Mutations in a minibinder designed against ferredoxin

The target was ferredoxin from Pseudomonadota: MYVILSSKPGQFRTELVEGLVAVEAYDYLFYGRRTAHFVIAEIAHPVKVKVVEEFGEDVDAASRPAPTINYVPSKFLEQFDTLQGARDALTRLATFGSMDITLAKRDVHARDWRAND

The starting binder was: SEERIRELEERMEDIKAQFEPLIDELFQLQYYLARVAAQGDEEAERAVRRARRMMRRAMRQLRALDREFEELERELEEELNQ

Predicted starting complex, target first:
Amino acid sequence: MYVILSSKPGQFRTELVEGLVAVEAYDYLFYGRRTAHFVIAEIAHPVKVKVVEEFGEDVDAASRPAPTINYVPSKFLEQFDTLQGARDALTRLATFGSMDITLAKRDVHARDWRAND
Amino acid sequence: SEERIRELEERMEDIKAQFEPLIDELFQLQYYLARVAAQGDEEAERAVRRARRMMRRAMRQLRALDREFEELERELEEELNQ
């Protein structure tokens, strides 16, 4: 079984937890600008995925709150029985013939999306 | 005519500007679920159903905008070939 973990730069990131193995990663580019990051992960048993809120880095450091961390039970995520099924779901989000949209494949071990690299 | 070309280009830019917010709406589902799931499974189940409806609506709107943009491209090409 596979799940798709979503992150949106400047708003939130979804981190790997024990029980998830990253298989593929993609940036969603709208006219060259990254608007989202996706990780397809293999899931062996139910887990809670870790979602970390991101604040703008321009917030006054003395008053910046600690990031909010939430856990989402994996049962609420769409699950795919094949890797290709997960890939197809991402492709549907990028297949608009008139627009410059790209799913750019990335290294699954890229540091900027991992708390536990 | 030059006026018609300008009208077509302005409408195409407007469609592009509408596209990005709808794409953003699709990407925020997991964040929304994260905030609601902390409140309990019943709340998270309702959030999932609402999010699925929102995603279907956004996808329909994106497909409609995509079709309109393609039509405008054809009209622009015809105008430029006169």
């Amino acid at each position: 079984m596979y799940v798709i973990l979503s992150s949106k730069p400047g708003q939130f990131r979804t981190e790997l937890v024990e029980g998830l193995v990253a298989v593929e990663a993609y940036d969603y580019l709208f006219y060259g600008r990254r608007t989202a990051h996706f990780v397809i992960a293999e899931i062996a048993h139910p887990v809670k995925v870790k979602v970390v809120e991101e604040f703008g880095e321009d917030v006054d450091a003395a008053s910046r709150p600690a990031p909010t961390i939430n856990y989402v039970p994996s049962k609420f995520l769409e699950q795919f029985d094949t890797l290709q099924g997960a890939r197809d779901a991402l492709t549907r989000l990028a297949t608009f013939g008139s627009m410059d949209i790209t799913l750019a494949k990335r290294d699954v071990h890229a540091r900027d999306w991992r708390a536990n690299d | 005519s030059e006026e018609r070309i300008r009208e077509l280009e302005e409408r195409m830019e407007d469609i592009k500007a509408q596209f990005e917010p709808l794409i953003d709406e699709l990407f925020q589902l997991q964040y929304y679920l994260a905030r609601v799931a902390a409140q309990g499974d019943e709340e998270a189940e309702r959030a999932v159903r609402r999010a699925r409806r929102m995603m279907r609506r956004a996808m329909r709107q994106l497909r409609a905008l995509d079709r309109e943009f393609e039509e405008l491209e054809r009209e622009l090409e015809e105008e430029l070939n006169q």

All structures and binding effects described here were computed and would need experimental confirmation.

In the first round, Phe19Leu with Ile23Ala in helix 1 was evaluated for its effect on binding, and the prediction was unfavorable. Leu19 kept target Phe30 and Met99 but lost Phe96, while Ala23 gave up target Tyr28 and only grazed Phe30. Reduced hydrophobic packing was a plausible cause, although neither mutation was tested alone.

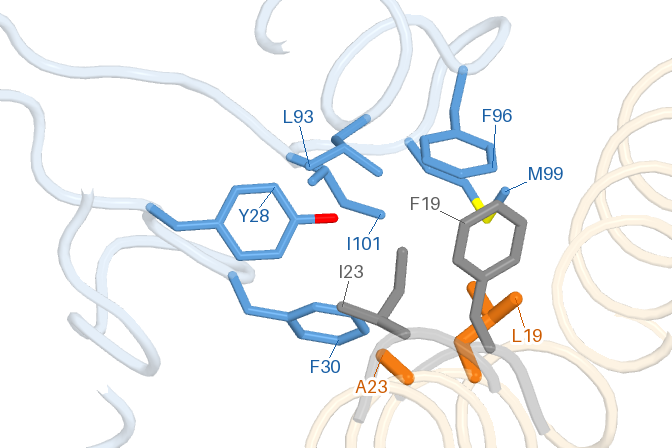
Phe19Leu and Ile23Ala, with old side chains in gray, new ones in orange, and target residues including Tyr28, Phe30, Phe96 and Met99 in blue. Only one of the repeated predictions is pictured each time, with dashes for its possible hydrogen bonds; the description keeps to bonds found in a majority of the models.

With Ala34Leu in helix 1 and Glu70Gln in helix 2, predicted binding rose, and this variant became the current lead. Ala34 had touched target Val51 and Asn70, whereas leucine reached a hydrophobic patch formed by target Phe12, Val51 and Val72. Position 70 stayed against target Ser98, so the leucine seemed the likelier contributor.

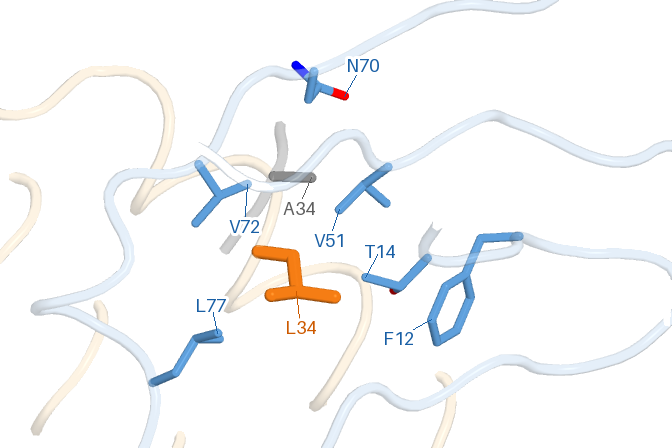
Ala34Leu with target Phe12, Val51, Asn70 and Val72.

Following Phe27His and Val48Leu, the binder was predicted to bind more weakly than the current lead. Phe27 had lain against target Lys8, Tyr28, Ala36 and Phe38; the smaller, more polar histidine added Thr35 but lost Lys8 and Phe38. In helix 2, Leu48 kept little of valine's contact with target Phe76. Either loss of packing could have mattered.

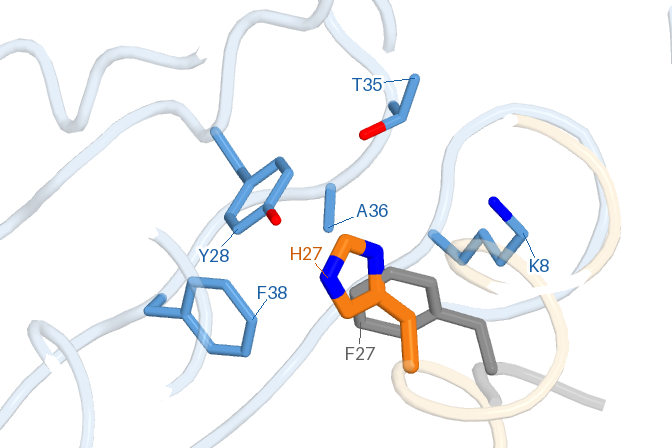
Phe27His with target Lys8, Tyr28, Thr35, Ala36 and Phe38.

Binding was next assessed for the Ala37Asp and Met59Leu variant, which was modelled to bind far less strongly than the current lead. Ala37 had rested on target Phe76 and Met59 on target Leu93, and neither replacement held a stable contact. A carboxylate was probably ill suited to a site beside an aromatic ring, though its effect was not isolated.

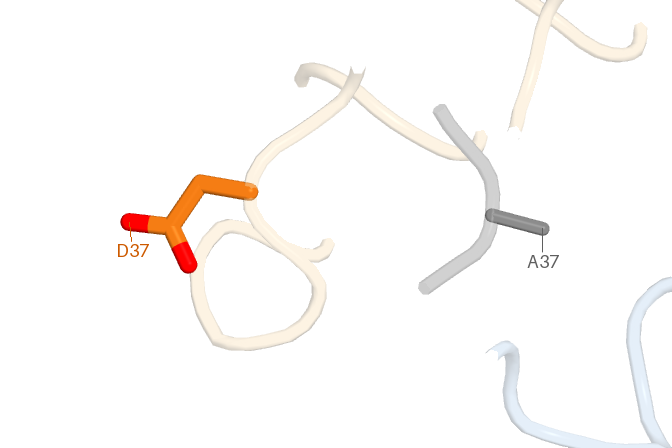
Ala37Asp, with the old binder superimposed on the new pose.

For Glu45Asn and Arg63Val in helix 2, the model expected binding to fall. Asn45 stayed on target Phe76 but lost the salt bridge to target Lys75. Val63 merely brushed target Phe96 and could not replace arginine's hydrogen bonds to the backbone of target Arg92 and Thr95. Losing that long hydrogen-bond donor may have loosened the hold on this target loop.

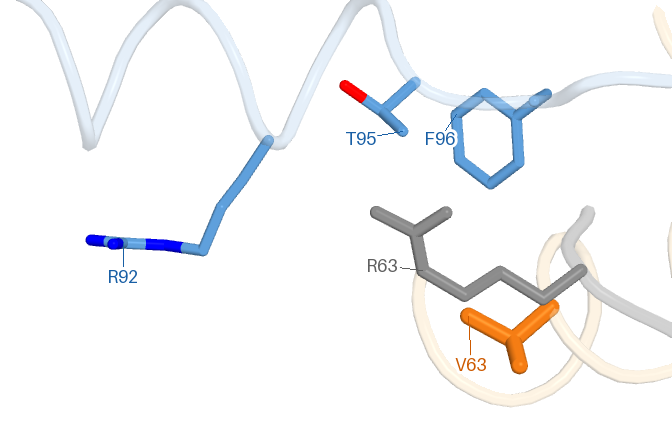
Arg63Val with target Arg92, Thr95 and Phe96.

Asp66Glu with Phe69Leu was evaluated next, and the computed effect on binding was neutral. Asp66 had hydrogen-bonded to the backbone of target Gly97, Ser98 and Met99, whereas the longer glutamate bonded only to Gly97. Leu69 retained target Met99 but not Ser98. New packing of binder Met59 and Arg63 against target Phe96 may have compensated. Neither mutation was kept.

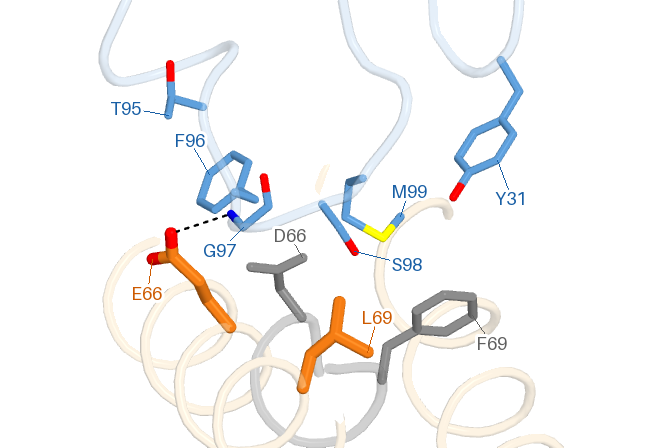
Asp66Glu and Phe69Leu with target Phe96, Gly97, Ser98 and Met99.

With Phe19Val and Arg52Val in place, predicted binding fell sharply. Phe19 had contacted target Phe30, Phe96, Met99 and Ile101, of which valine kept only Met99. In helix 2, Val52 lost arginine's hydrogen bond to the backbone of target Phe76, and binder Glu45 also parted from target Lys75 and Phe76. Two separate patches were thus disturbed, and this round alone could not apportion the cost.

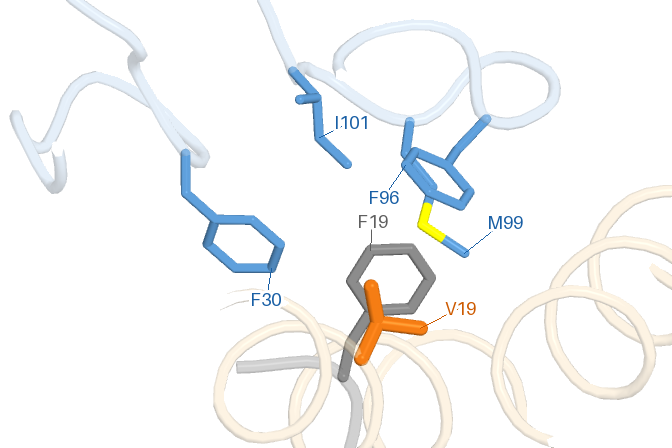
Phe19Val with target Phe30, Phe96, Met99 and Ile101.

Following Phe27Leu and Gly40Tyr, the binder was expected to bind far more weakly. Leu27 kept target Lys8 and Ala36 but lost the aromatic Tyr28 and Phe38. In the binder's loop, Gly40 had scarcely reached target Phe76, while tyrosine met target Pro73, Lys75 and Phe76 and hydrogen-bonded to Lys75. These gains apparently could not offset the loss of the ring at position 27, the flexible glycine, or both.

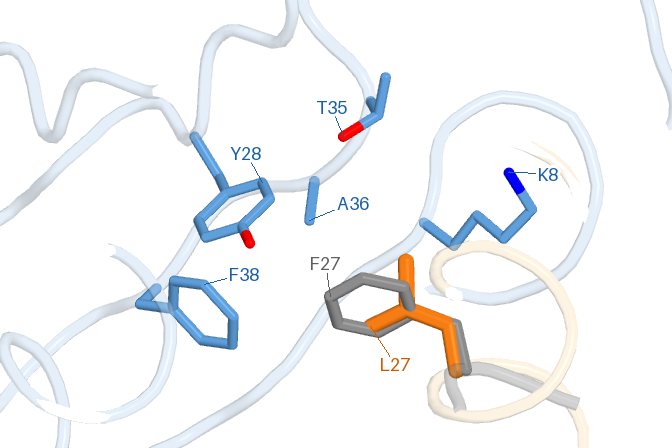
Phe27Leu with target Lys8, Tyr28, Ala36 and Phe38.

When the Asp24Glu and Gln28Glu variant was assessed, it was predicted to bind about as strongly as the current lead, which was retained. Glu24 preserved the salt bridge from helix 1 to target Lys8, consistent with its unchanged charge. Glu28 turned a marginal contact with target Gln11 into a hydrogen bond, without evident benefit.

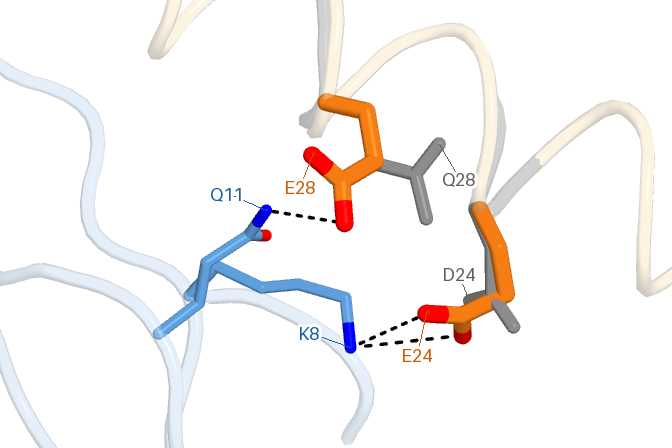
Asp24Glu and Gln28Glu with target Lys8 and Gln11.

For Leu34Tyr and Glu45Pro, the model expected binding to rise, and both were carried into the current lead. Tyr34 kept leucine's contacts with target Phe12, Val51 and Val72, added Ser6, Thr14 and Leu77, and hydrogen-bonded to the Ser6 backbone. A large ring with a polar tip appeared to fill this site more completely. Pro45, near the start of helix 2 where proline is often tolerated, stayed on target Phe76 but gave up the salt bridge to target Lys75, suggesting that the bridge was dispensable.

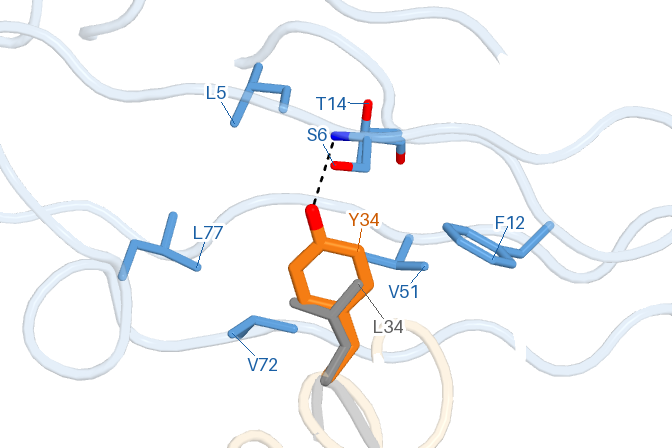
Leu34Tyr with target Ser6, Phe12, Thr14, Val51, Val72 and Leu77.

Phe19Val with Phe69Ser was then evaluated, and the prediction was neutral, so neither was adopted. Val19 held target Phe30 and Met99 but lost Phe96 and Ile101, the latter now met by binder Ile23. Ser69 traded packing against target Ser98 and Met99 for a hydrogen bond to Ser98. The tolerance of Val19 pointed to Arg52Val as the likelier cause of the earlier drop, although the background had changed.

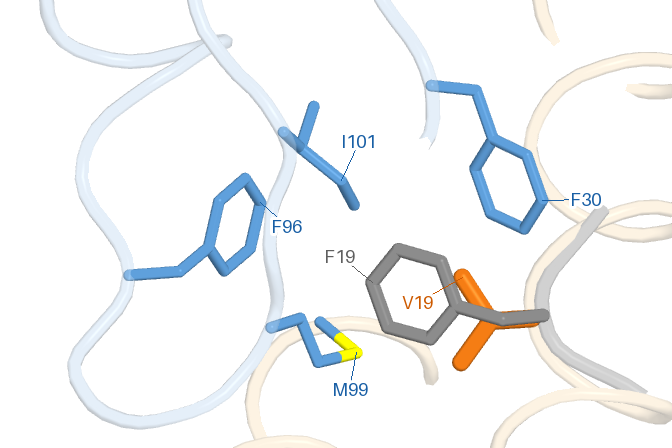
Phe19Val beside target Phe30, Phe96, Met99 and Ile101.

With Tyr34His and Ala44Phe in place, computed binding fell steeply. His34 kept only target Val72 and lost the hydrogen bond to target Ser6. In helix 2, Phe44 failed to maintain alanine's contact with target Phe76. Histidine was probably too short and polar to replace tyrosine, and phenylalanine may have been too bulky for its site.

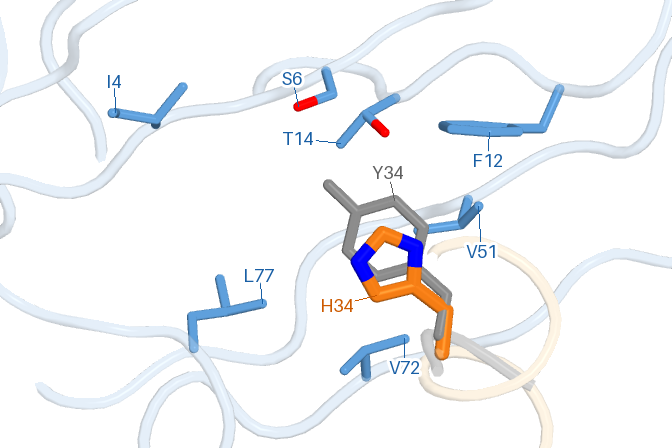
Tyr34His with target Ser6, Phe12, Val51 and Val72.

Following Gln39Ala and Leu62Met, the binder was predicted to bind about as strongly as before, and the current lead stood. Position 39, at the end of helix 1, made no lasting target contact in either form. Met62 lay against target Phe96 as leucine had, consistent with an exchange of similar hydrophobic side chains.

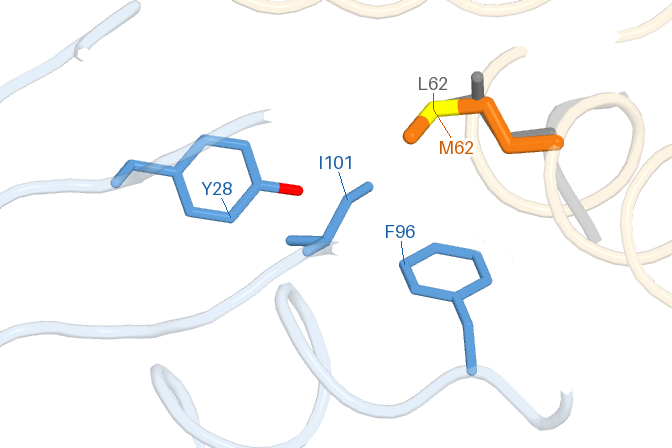
Leu62Met with target Tyr28, Phe96 and Ile101.

Binding was assessed for the Leu26Met and Gln28Ser variant, which was modelled as roughly equal to the current lead and was not kept. Met26 reached target Leu93, where leucine had no persistent contact, and Ser28 hydrogen-bonded to target Gln11, which glutamine had only grazed. These added helix 1 contacts brought no apparent gain.

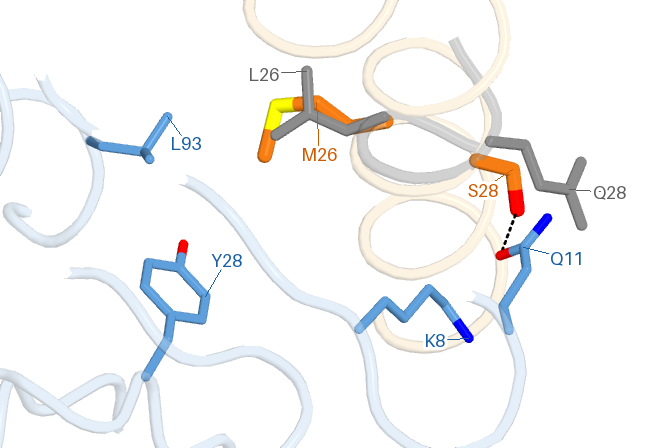
Gln28Ser and Leu26Met with target Lys8, Gln11, Tyr28 and Leu93.

For Gln28Ser and Arg57Ser, the model expected binding to hold, leaving the current lead unchanged. Ser28 again formed the hydrogen bond to target Gln11, while position 57 in helix 2 engaged the target in neither form. The bond may have added little because water could satisfy the same groups.

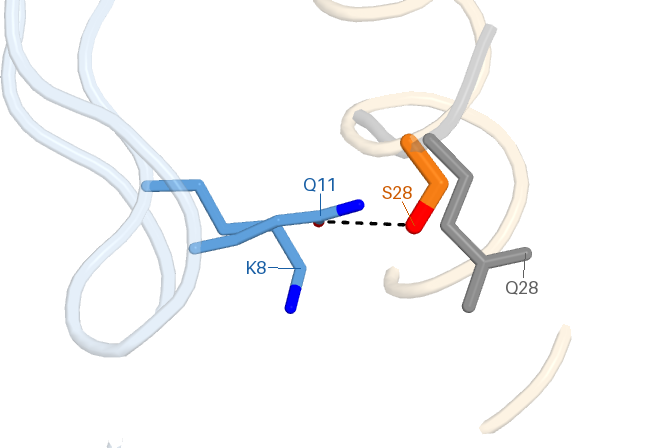
Gln28Ser with target Lys8 and Gln11.

Phe27Trp with Phe69Met was evaluated for its effect on binding, and the prediction was neutral, so neither was retained. Trp27 preserved all of phenylalanine's partners and added packing and hydrogen bonds with target Thr35. Met69 kept target Ser98 and Met99. Together with the histidine and leucine variants, this suggested that position 27 needed an aromatic side chain able to reach both target Tyr28 and Phe38.

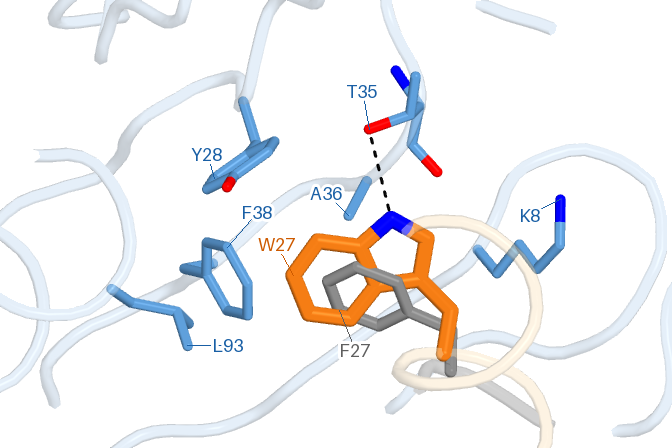
Phe27Trp with target Lys8, Tyr28, Thr35, Ala36 and Phe38.

The best design came from the tenth round, carried Ala34Tyr, Glu45Pro and Glu70Gln relative to the start, and was predicted to bind far better than the starting binder: SEERIRELEERMEDIKAQFEPLIDELFQLQYYLYRVAAQGDEEAPRAVRRARRMMRRAMRQLRALDREFQELERELEEELNQ

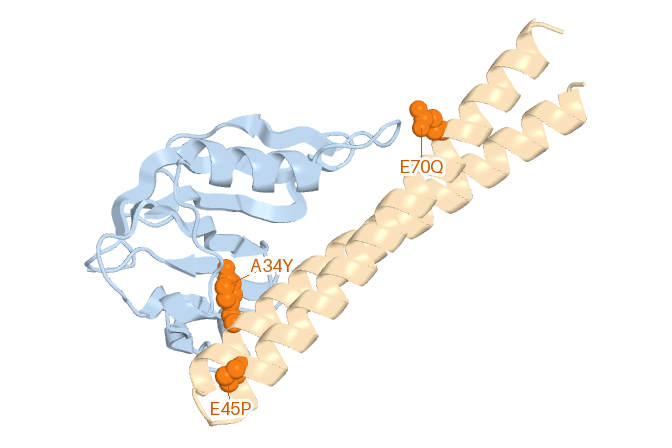
The final complex, with the target in pale blue, the binder in pale orange and side chains that differ from the start as orange spheres.

Because mutations came in pairs, the preferences of single positions remained inferences. In binder helix 1, the predictions favored tyrosine at 34, spanning target Phe12, Val51 and Val72 while bonding to the Ser6 backbone, and phenylalanine or tryptophan at 27, against target Tyr28 and Phe38. Around target Phe76, they favored small nonpolar side chains at binder positions 37, 44 and 48. In helix 2, they favored keeping Arg52 and Arg63 as hydrogen-bond donors to the target backbone. Either acidic residue served at binder positions 24 and 66, leucine or methionine served at 62, and positions 28, 39, 57 and 69 were permissive, while smaller residues at 19 gave mixed results. The changes to avoid, each seen in a variant with weaker predicted binding, were histidine at 27 or 34, leucine at 27, charge or added bulk facing target Phe76, and removal of Arg52 or Arg63.